User: The target is a bacterial corrinoid adenosyltransferase: MIKGLIQVYTGGGKGKTTAALGLALRAVGRNMKVLIVQFMKKWDYGELHSVKLIPNITLETFGTKEFVYKGKAKKIDYEEAKNAFSFGIEGMQSGDYDIVIFDELNMALYYELLDLKEVVEKLKRKPDNVEVVITGRRAPEEIIEIADLVTEMKEIKHPYQKGIEARRGIEY
The starting binder is a nanobody: QLQLVESGGGLVQAGGSLRLSCTASGSTSWMGWFRQGPGKEREFVAVINKDGDFTYYVDSVKGRFTISRDNAKNTLYLQMNSLKSEDTAVYYCAAFDESGYVLEYWGKGTRVTVSS

Backbone model:
């Protein structure tokens, strides 16, 4: 197993989760095993349908069906975020996975559903042979500081501004 | 900081149609509609993502209501067809975070009354 790094995909543009899934797809082509942990998910995702067809990818999705009101997160919302993070960290330490993707972890941190200092400390304990990928629009500075590679996805132009409607299988 | 202003409410007979609008004072991500009927708690109606490529509806309005948005005008729409008396409510526009999970802002509402 080669030395694993910490990658962060952040920014307001499209492509953060898709890039992580593309990395997962390449990895399983070399018999690597990938764990994907999704934070704060409640809506149907087209990308998830494709992932379920791929052996050696384990996908676990966390989040409540109830909406979180800004500043009024309920106990269950904190518990779901903690469960998601714990599941990902256990996978990271288990020896079962070559790559662990924490999808939307940045946003769980942004909304203070998790303790940022504790998250950073546990990520620093990553085994040398595990690749970690962290996604989300608003990466905290502390997450950026521990990363080996940070990519910002920036929206420069969008077809919706020209009246082009979303297209099935392409945008959703 | 973000302001959401609903319009288009009114009195309509059962079976009729009504279109609600919501203008945002700035750029938004996921947006949606909620409603509160007389003596009832606020309930989810529909949501749409920033790009307009994902929508979701509560079962009671599927096939009758259509959510849409015009990002150039910062405006959210709810087309309501085949209206029923149980659709009588104050309708609230909502703006969510980038994931569609956290409700960050909502408006003061617009009243819809469906008469028999």
């Amino acid at each position: 197993m080669i030395k694993g790094l910490i990658q962060v995909y952040t920014g307001g543009g499209k492509g953060k989760t898709t890039a992580a899934l593309g990395l997962a797809l390449r990895a399983v082509g070399r018999n690597m095993k990938v764990l994907i942990v999704q934070f704060m998910k409640k809506w149907d995702y087209g990308e998830l349908h494709s992932v379920k067809l791929i052996p050696n990818i384990t996908l676990e999705t966390f989040g409540t069906k109830e909406f979180v009101y800004k500043g009024k997160a309920k106990k269950i919302d904190y518990e779901e975020a903690k469960n998601a993070f714990s599941f990902g960290i256990e996978g990271m330490q288990s020896g079962d996975y070559d790559i662990v993707i924490f999808d939307e972890l940045n946003m769980a941190l942004y909304y203070e559903l998790l303790d940022l200092k504790e998250v950073v400390e546990k990520l620093k304990r990553k085994p040398d042979n595990v690749e970690v990928v962290i996604t989300g629009r608003r990466a905290p500075e502390e997450i950026i500081e521990i990363a080996d590679l940070v990519t910002e996805m920036k929206e420069i132009k969008h077809p919706y501004q020209k009246g082009i409607e979303a297209r099935r299988g392409i945008e959703y | 900081q973000l302001q959401l202003v609903e319009s288009g409410g009114g009195l309509v007979q059962a079976g009729g149609s009504l279109r609600l609008s919501c203008t945002a004072s700035g750029s938004t991500s996921w947006m949606g509609w909620f409603r509160q009927g007389p003596g009832k708690e606020r309930e989810f109606v529909a949501v749409i993502n920033k790009d307009g490529d994902f929508t979701y509806y509560v079962d009671s309005v599927k096939g009758r209501f259509t959510i849409s948005r015009d990002n150039a005008k910062n405006t959210l729409y709810l087309q309501m067809n085949s209206l029923k008396s149980e659709d009588t409510a104050v309708y609230y526009c909502a703006a969510f975070d980038e994931s569609g999970y956290v409700l960050e802002y909502w408006g003061k509402g617009t009243r819809v009354t469906v008469s028999s």
Where do they meet?

Reply: Mostly on target loops. Binder W30, F54 and Y56 gather around target W43, while CDR3, the nanobody's third binding loop, runs along target F67 to K70 and reaches Y111 on a helix. Binder K50 and D51 form salt bridges with target E155 and K14, respectively. Numbering is sequential along each chain, not an antibody scheme. All structures and outcomes here are computed, not measured in an assay.

User: Call the best design so far the parent. What does the swap S99T do?

Reply: It gives a better predicted binder and becomes the parent. Binder S99 only grazes target M40 and W43, whereas threonine rests against target E104 and M107. Its extra methyl group probably helps fill the space beside CDR3.

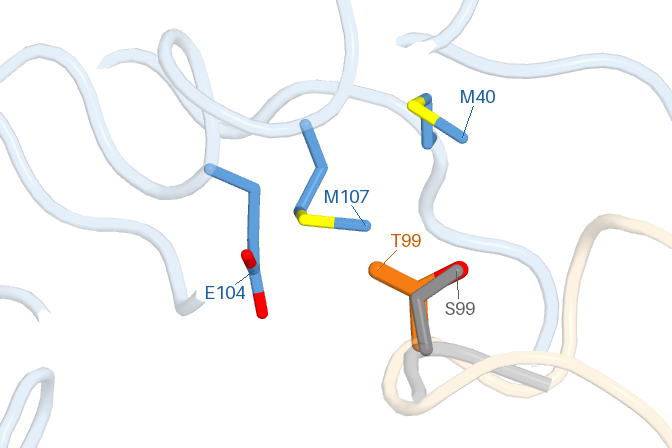
S99T with target M40, E104 and M107; the old side chain is gray, the new one orange and target residues blue. The close-ups each come from a single predicted structure, whose polar contacts are dashed; the text goes by what most predictions agree on, which may be fewer bonds.

User: And D97S?

Reply: That variant underperforms badly in silico. Binder D97 lies against target Y111, and with serine there is no reliable pose to interpret. Aspartate may help shape CDR3, and it stays.

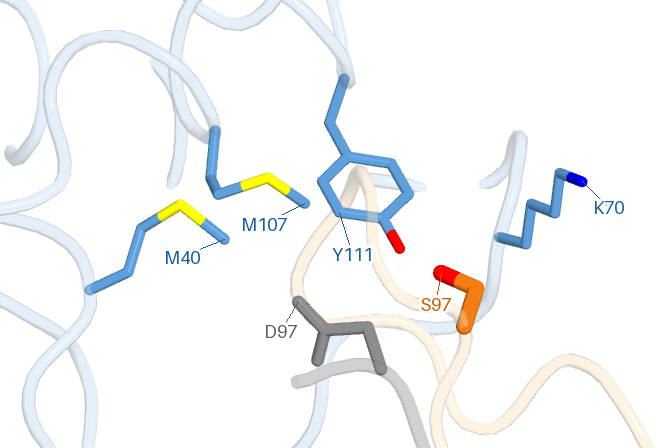
D97S laid onto the parent's pose, with target M40, K70, M107 and Y111.

User: What about L103Y?

Reply: It is a far poorer predicted binder. Binder L103 touches target Y69 and makes backbone hydrogen bonds with target V68 and K70. The variant cannot be placed with confidence; perhaps a bulky ring fits poorly where the backbones pair.

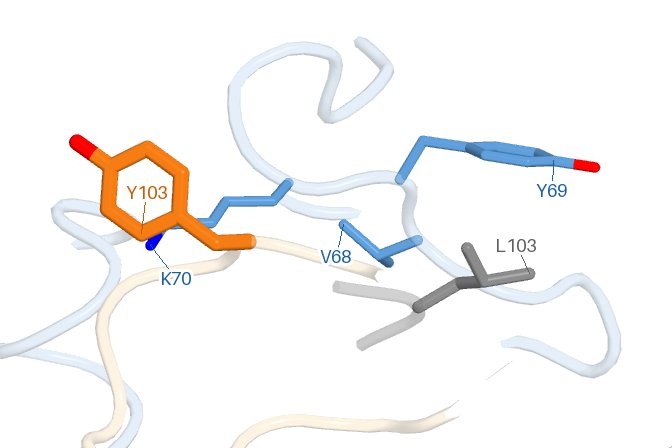
L103Y overlaid on the parent's pose, with target V68, Y69 and K70.

User: How does E98Q fare?

Reply: It underperforms the parent in silico. Binder E98 forms a salt bridge with target K16 and leans on target R137. Neutral glutamine cannot form that bridge, but without a dependable pose it is unclear whether charge is the cause.

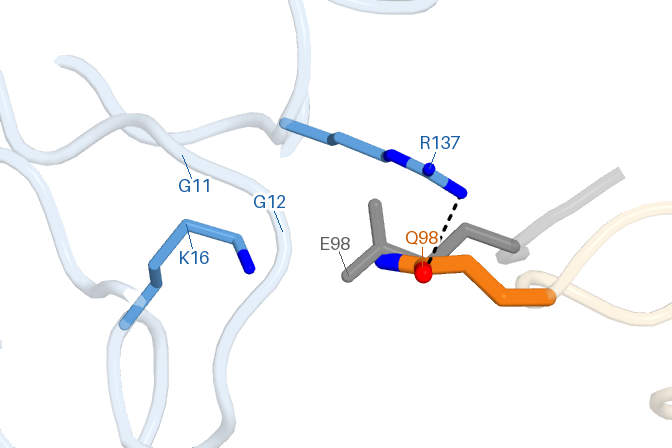
E98Q with target G11, G12, K16 and R137.

User: What happens with S29D/D53G?

Reply: The pair makes a far better predicted binder, and both swaps carry forward. In CDR1, binder S29 has no lasting contact, while aspartate forms a salt bridge with target R137. In CDR2, binder D53 touches target A166, E171 and Y172 and hydrogen-bonds to the Y172 backbone; glycine only brushes A166 and Y172. Binder D51 also gains contact with target E171, and binder E98 bonds to the R137 backbone. The new charge pair and a less crowded CDR2 may both help, but their effects cannot be separated.

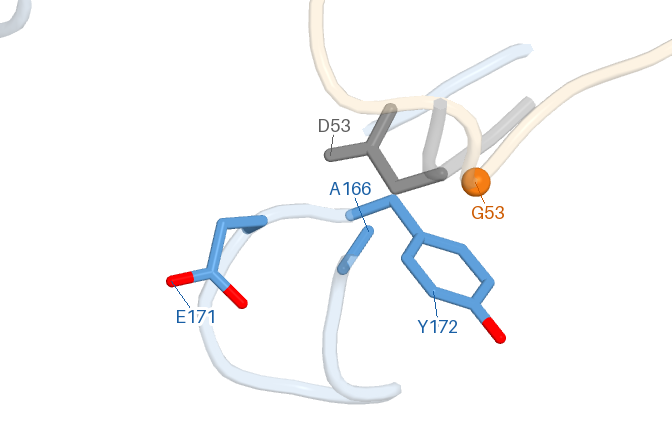
D53G with target A166, E171 and Y172.

User: And D51N/Y101W on that parent?

Reply: It underperforms heavily in silico. Binder D51 contacts target Y160 and E171. Binder Y101 nestles among target M40, K42 and V68 and hydrogen-bonds to target T64 and D77. The variant has no trustworthy pose, so the lost charge, the larger ring or both could be responsible.

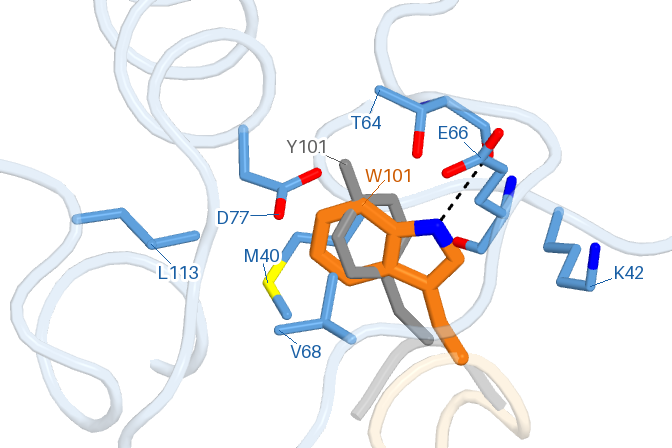
Y101W with target M40, K42, T64, E66, V68 and D77.

User: What does F54R/E98S give?

Reply: A much poorer predicted binder. Binder F54 lies against target W43 and Y45; arginine trades these for a salt bridge with target E47 and contact with Y172. Serine at binder 98 still touches target R137 but loses glutamate's salt bridges to it and to target K16. Binder F44 and G100 gain contacts with W43, evidently without compensating. Lost aromatic packing is a plausible cost, though this variant isolates neither swap.

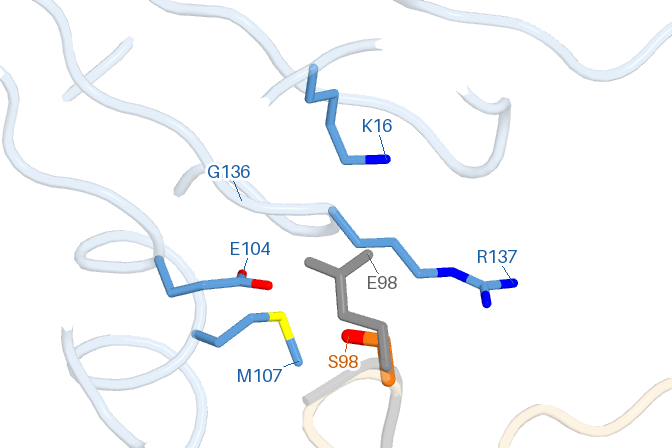
E98S with target K16, E104, M107, G136 and R137.

User: How about F54H/Y56F?

Reply: This one underperforms in silico. Binder position 56 keeps touching target W43, and binder F44 gains contact there, but histidine at 54 leaves W43 and sits against target Y45 and Y172. A more polar ring may suit this aromatic patch less well, although the missing hydroxyl at 56 could also matter.

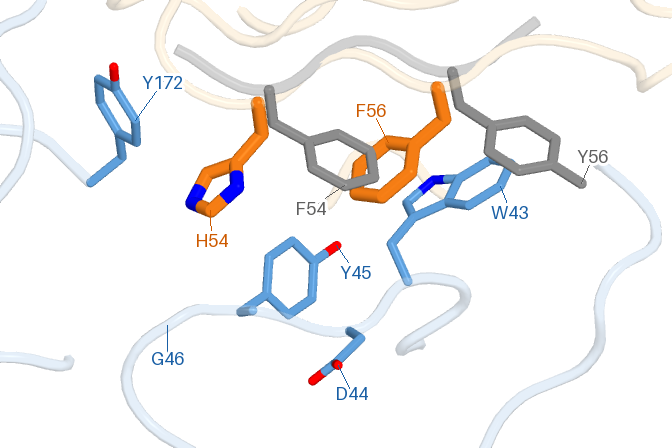
F54H/Y56F with target W43, D44, Y45, G46 and Y172.

User: And D29W?

Reply: The result is a far poorer predicted binder. Tryptophan still reaches target R137, but plain packing replaces the salt bridge, and binder E98 loses its hydrogen bond to that residue's backbone. This suggests that the arginine is better met by a small, negatively charged partner at 29.

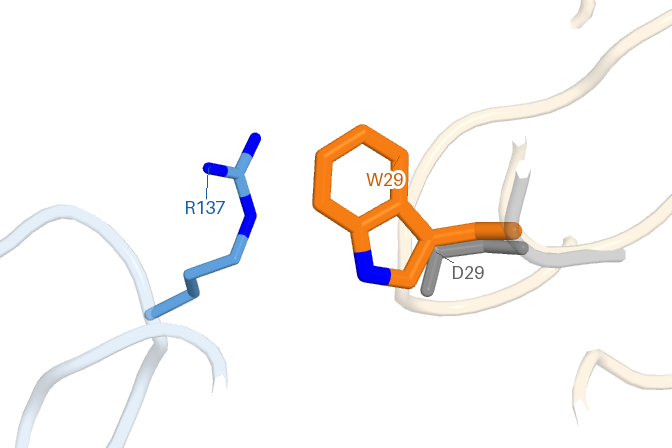
D29W with target R137.

User: What comes of W30L/L103I?

Reply: It underperforms by a wide margin in silico. Leucine at binder 30 still touches target W43. Isoleucine at 103 keeps the backbone pairing and the contact with target Y69, and adds target F67. The contacts do not explain the drop, though leucine offers W43 less surface than tryptophan does.

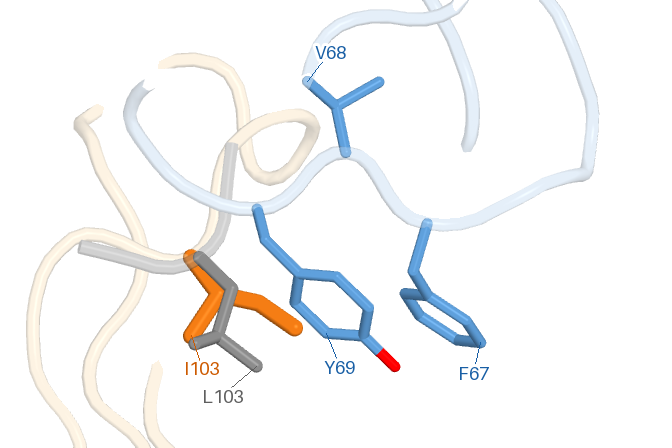
L103I with target F67, V68 and Y69.

User: And F96I/L103V?

Reply: It outperforms the parent in silico and replaces it. Isoleucine at binder 96 touches target F67, as phenylalanine does. Valine at 103 retains leucine's contacts and adds F67, while the backbone of binder G100 gains a hydrogen bond to target W43. Beta-branched residues favor extended backbones, which may suit this stretch, but neither swap can be credited alone.

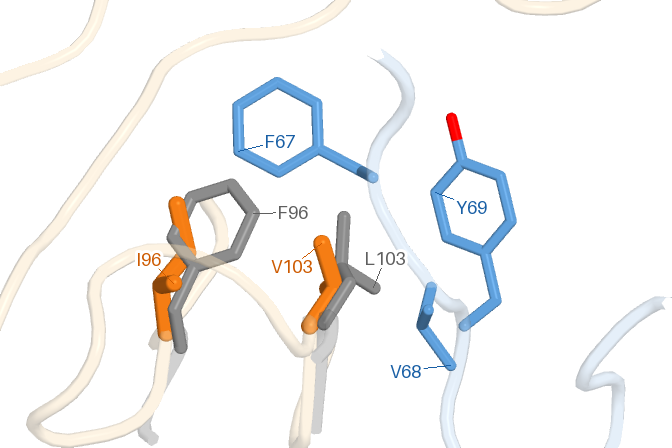
F96I/L103V with target F67, V68 and Y69.

User: What does Y56W do?

Reply: It performs about the same in silico, so the parent keeps Y56. Either ring rests on target W43, and the larger one finds no additional partner.

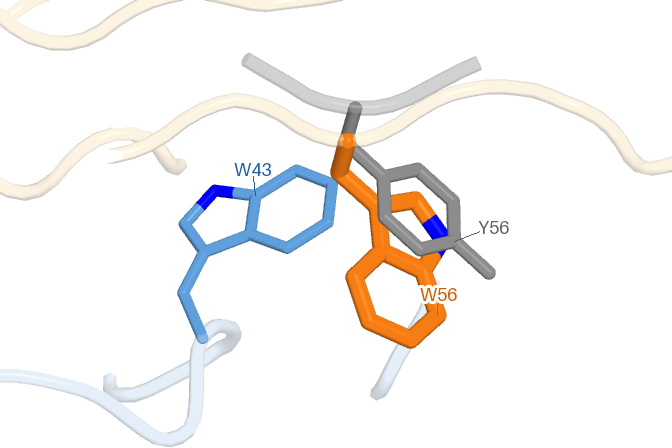
Y56W with target W43.

User: How does V103E compare?

Reply: It is a much poorer predicted binder. Binder V103 sits against the rings of target F67 and Y69. No convincing pose emerges for glutamate, but putting a charge in that nonpolar setting is probably costly.

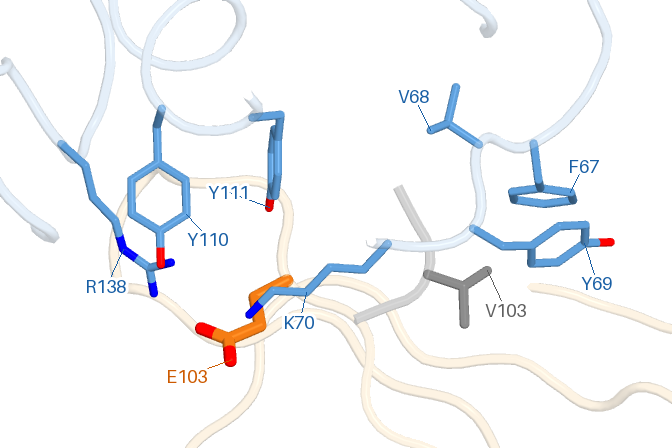
V103E laid onto the parent's pose, with target F67, V68, Y69, K70, Y110 and Y111.

User: What about G100V?

Reply: In silico, it underperforms severely. Valine gains contact with target M40, E104, M107 and Y111, but glycine's backbone hydrogen bond to target W43 disappears. Farther away, binder D51 loses its salt bridge with target K14, and binder F54 loses target Y45. Making room for a side chain here seems to shift the binder, so local gains come at a price elsewhere.

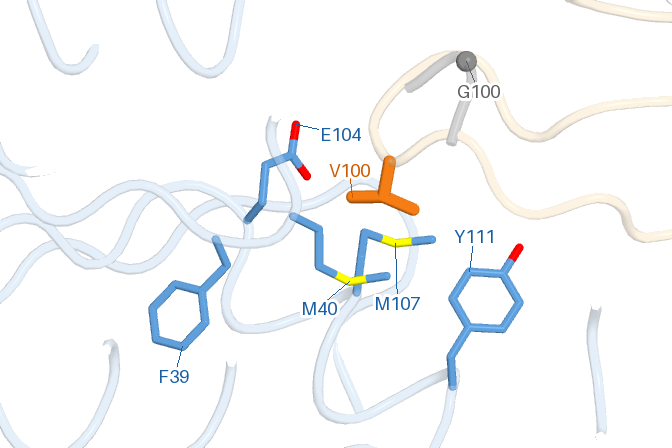
G100V, with the parent laid onto the new pose, beside target F39, M40, E104, M107 and Y111.

User: And Y101N?

Reply: That is a better predicted binder, and the new parent. Asparagine gives up tyrosine's hydrogen bonds to target T64 and much of its packing, but keeps contact with target K42 and the backbone pairing with V68. It adds hydrogen bonds to the backbones of target M40 and V68, and binder D97 gains one to target Y111. A short amide appears well matched to these nearby backbone groups.

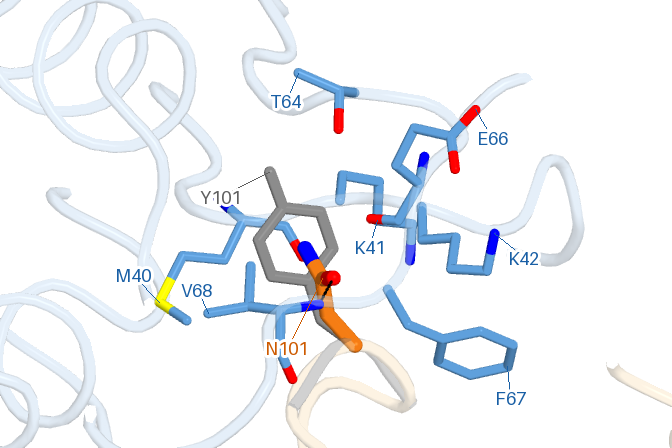
Y101N with target M40, K41, K42, T64, E66, F67 and V68.

User: What is the effect of E98K?

Reply: It makes a far poorer predicted binder. Lysine hydrogen-bonds to the backbone of target G12, but puts a positive charge beside target K16, where glutamate has a salt bridge. Binder D51 also loses its bridge to target K14. Repulsion is a likely cause.

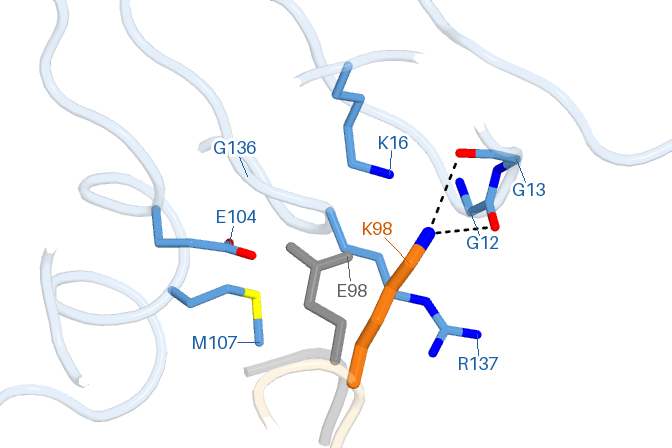
E98K with target G12, G13, K16, E104, M107 and R137.

User: How does G52L/N101R do?

Reply: It underperforms the parent in silico. Leucine at binder 52, like glycine, only skims the target near A166. Arginine at 101 reaches target T64 and forms a salt bridge with target D77, but loses asparagine's bond to the M40 backbone, and binder I96 comes away from target F67. A new salt bridge does not ensure a gain, and either swap could be at fault.

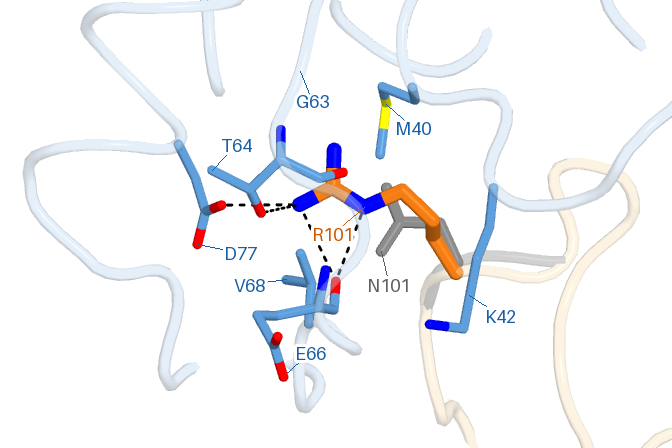
N101R with target M40, K42, T64, E66, V68 and D77.

User: And E98S by itself?

Reply: It is about level with the parent in silico, so E98 stays. Serine keeps touching target R137 and loses the salt bridge to target K16, but it also removes a negative charge near target E104. Those effects may cancel. This points toward F54R as the main liability in F54R/E98S, although the parent differs.

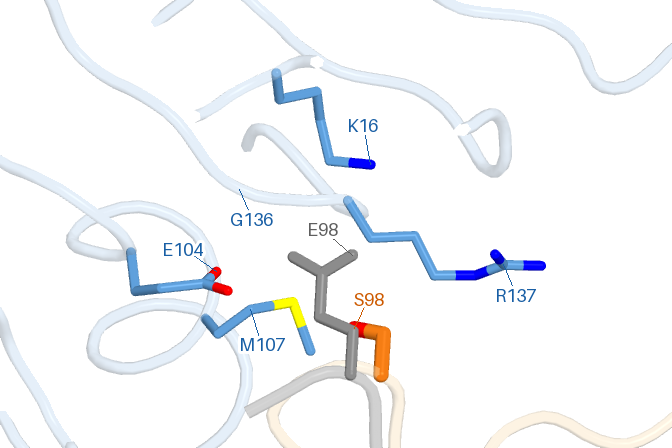
E98S with target K16, E104, M107, G136 and R137.

User: Which design ranks highest overall?

Reply: The one carrying S29D/D53G/F96I/S99T/Y101N/L103V, a far better predicted binder than the start, with a confidently modelled interface: QLQLVESGGGLVQAGGSLRLSCTASGSTDWMGWFRQGPGKEREFVAVINKDGGFTYYVDSVKGRFTISRDNAKNTLYLQMNSLKSEDTAVYYCAAIDETGNVVEYWGKGTRVTVSS

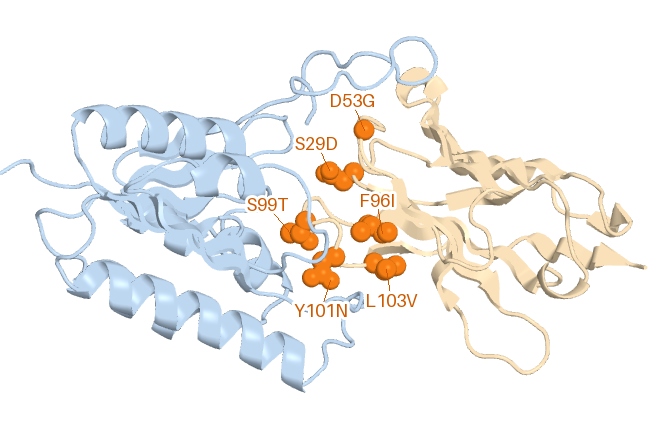
The whole final complex, with the target pale blue, the binder pale orange and side chains that differ from the start as orange spheres.

User: What does this target want from a binder?

Reply: The predictions favor a CDR3 that pairs its backbone with target V68 and K70 and carries compact side chains. Binder T99 fits against target M107, G100 leaves room for a close approach, and N101 bonds to the target backbone. Binder I96 and V103, favored as a pair, cover target F67, while binder D97 meets target Y111.

Around target W43, they favor aromatic residues at binder 30, 54 and 56, though the evidence for W30 and F54 comes from paired swaps. Tyrosine and tryptophan serve about equally at 56. The preferred design also matches charges: binder D29 with target R137, binder D51 with target K14, and binder K50 with target E155. Binder 98 accepts glutamate or serine.

On the binder, the predictions disfavor lysine or glutamine at 98, tryptophan at 29, serine at 97, valine at 100, and tyrosine or glutamate at 103. Preserving the fit of the whole interface appears to matter more than adding bulk or local contacts.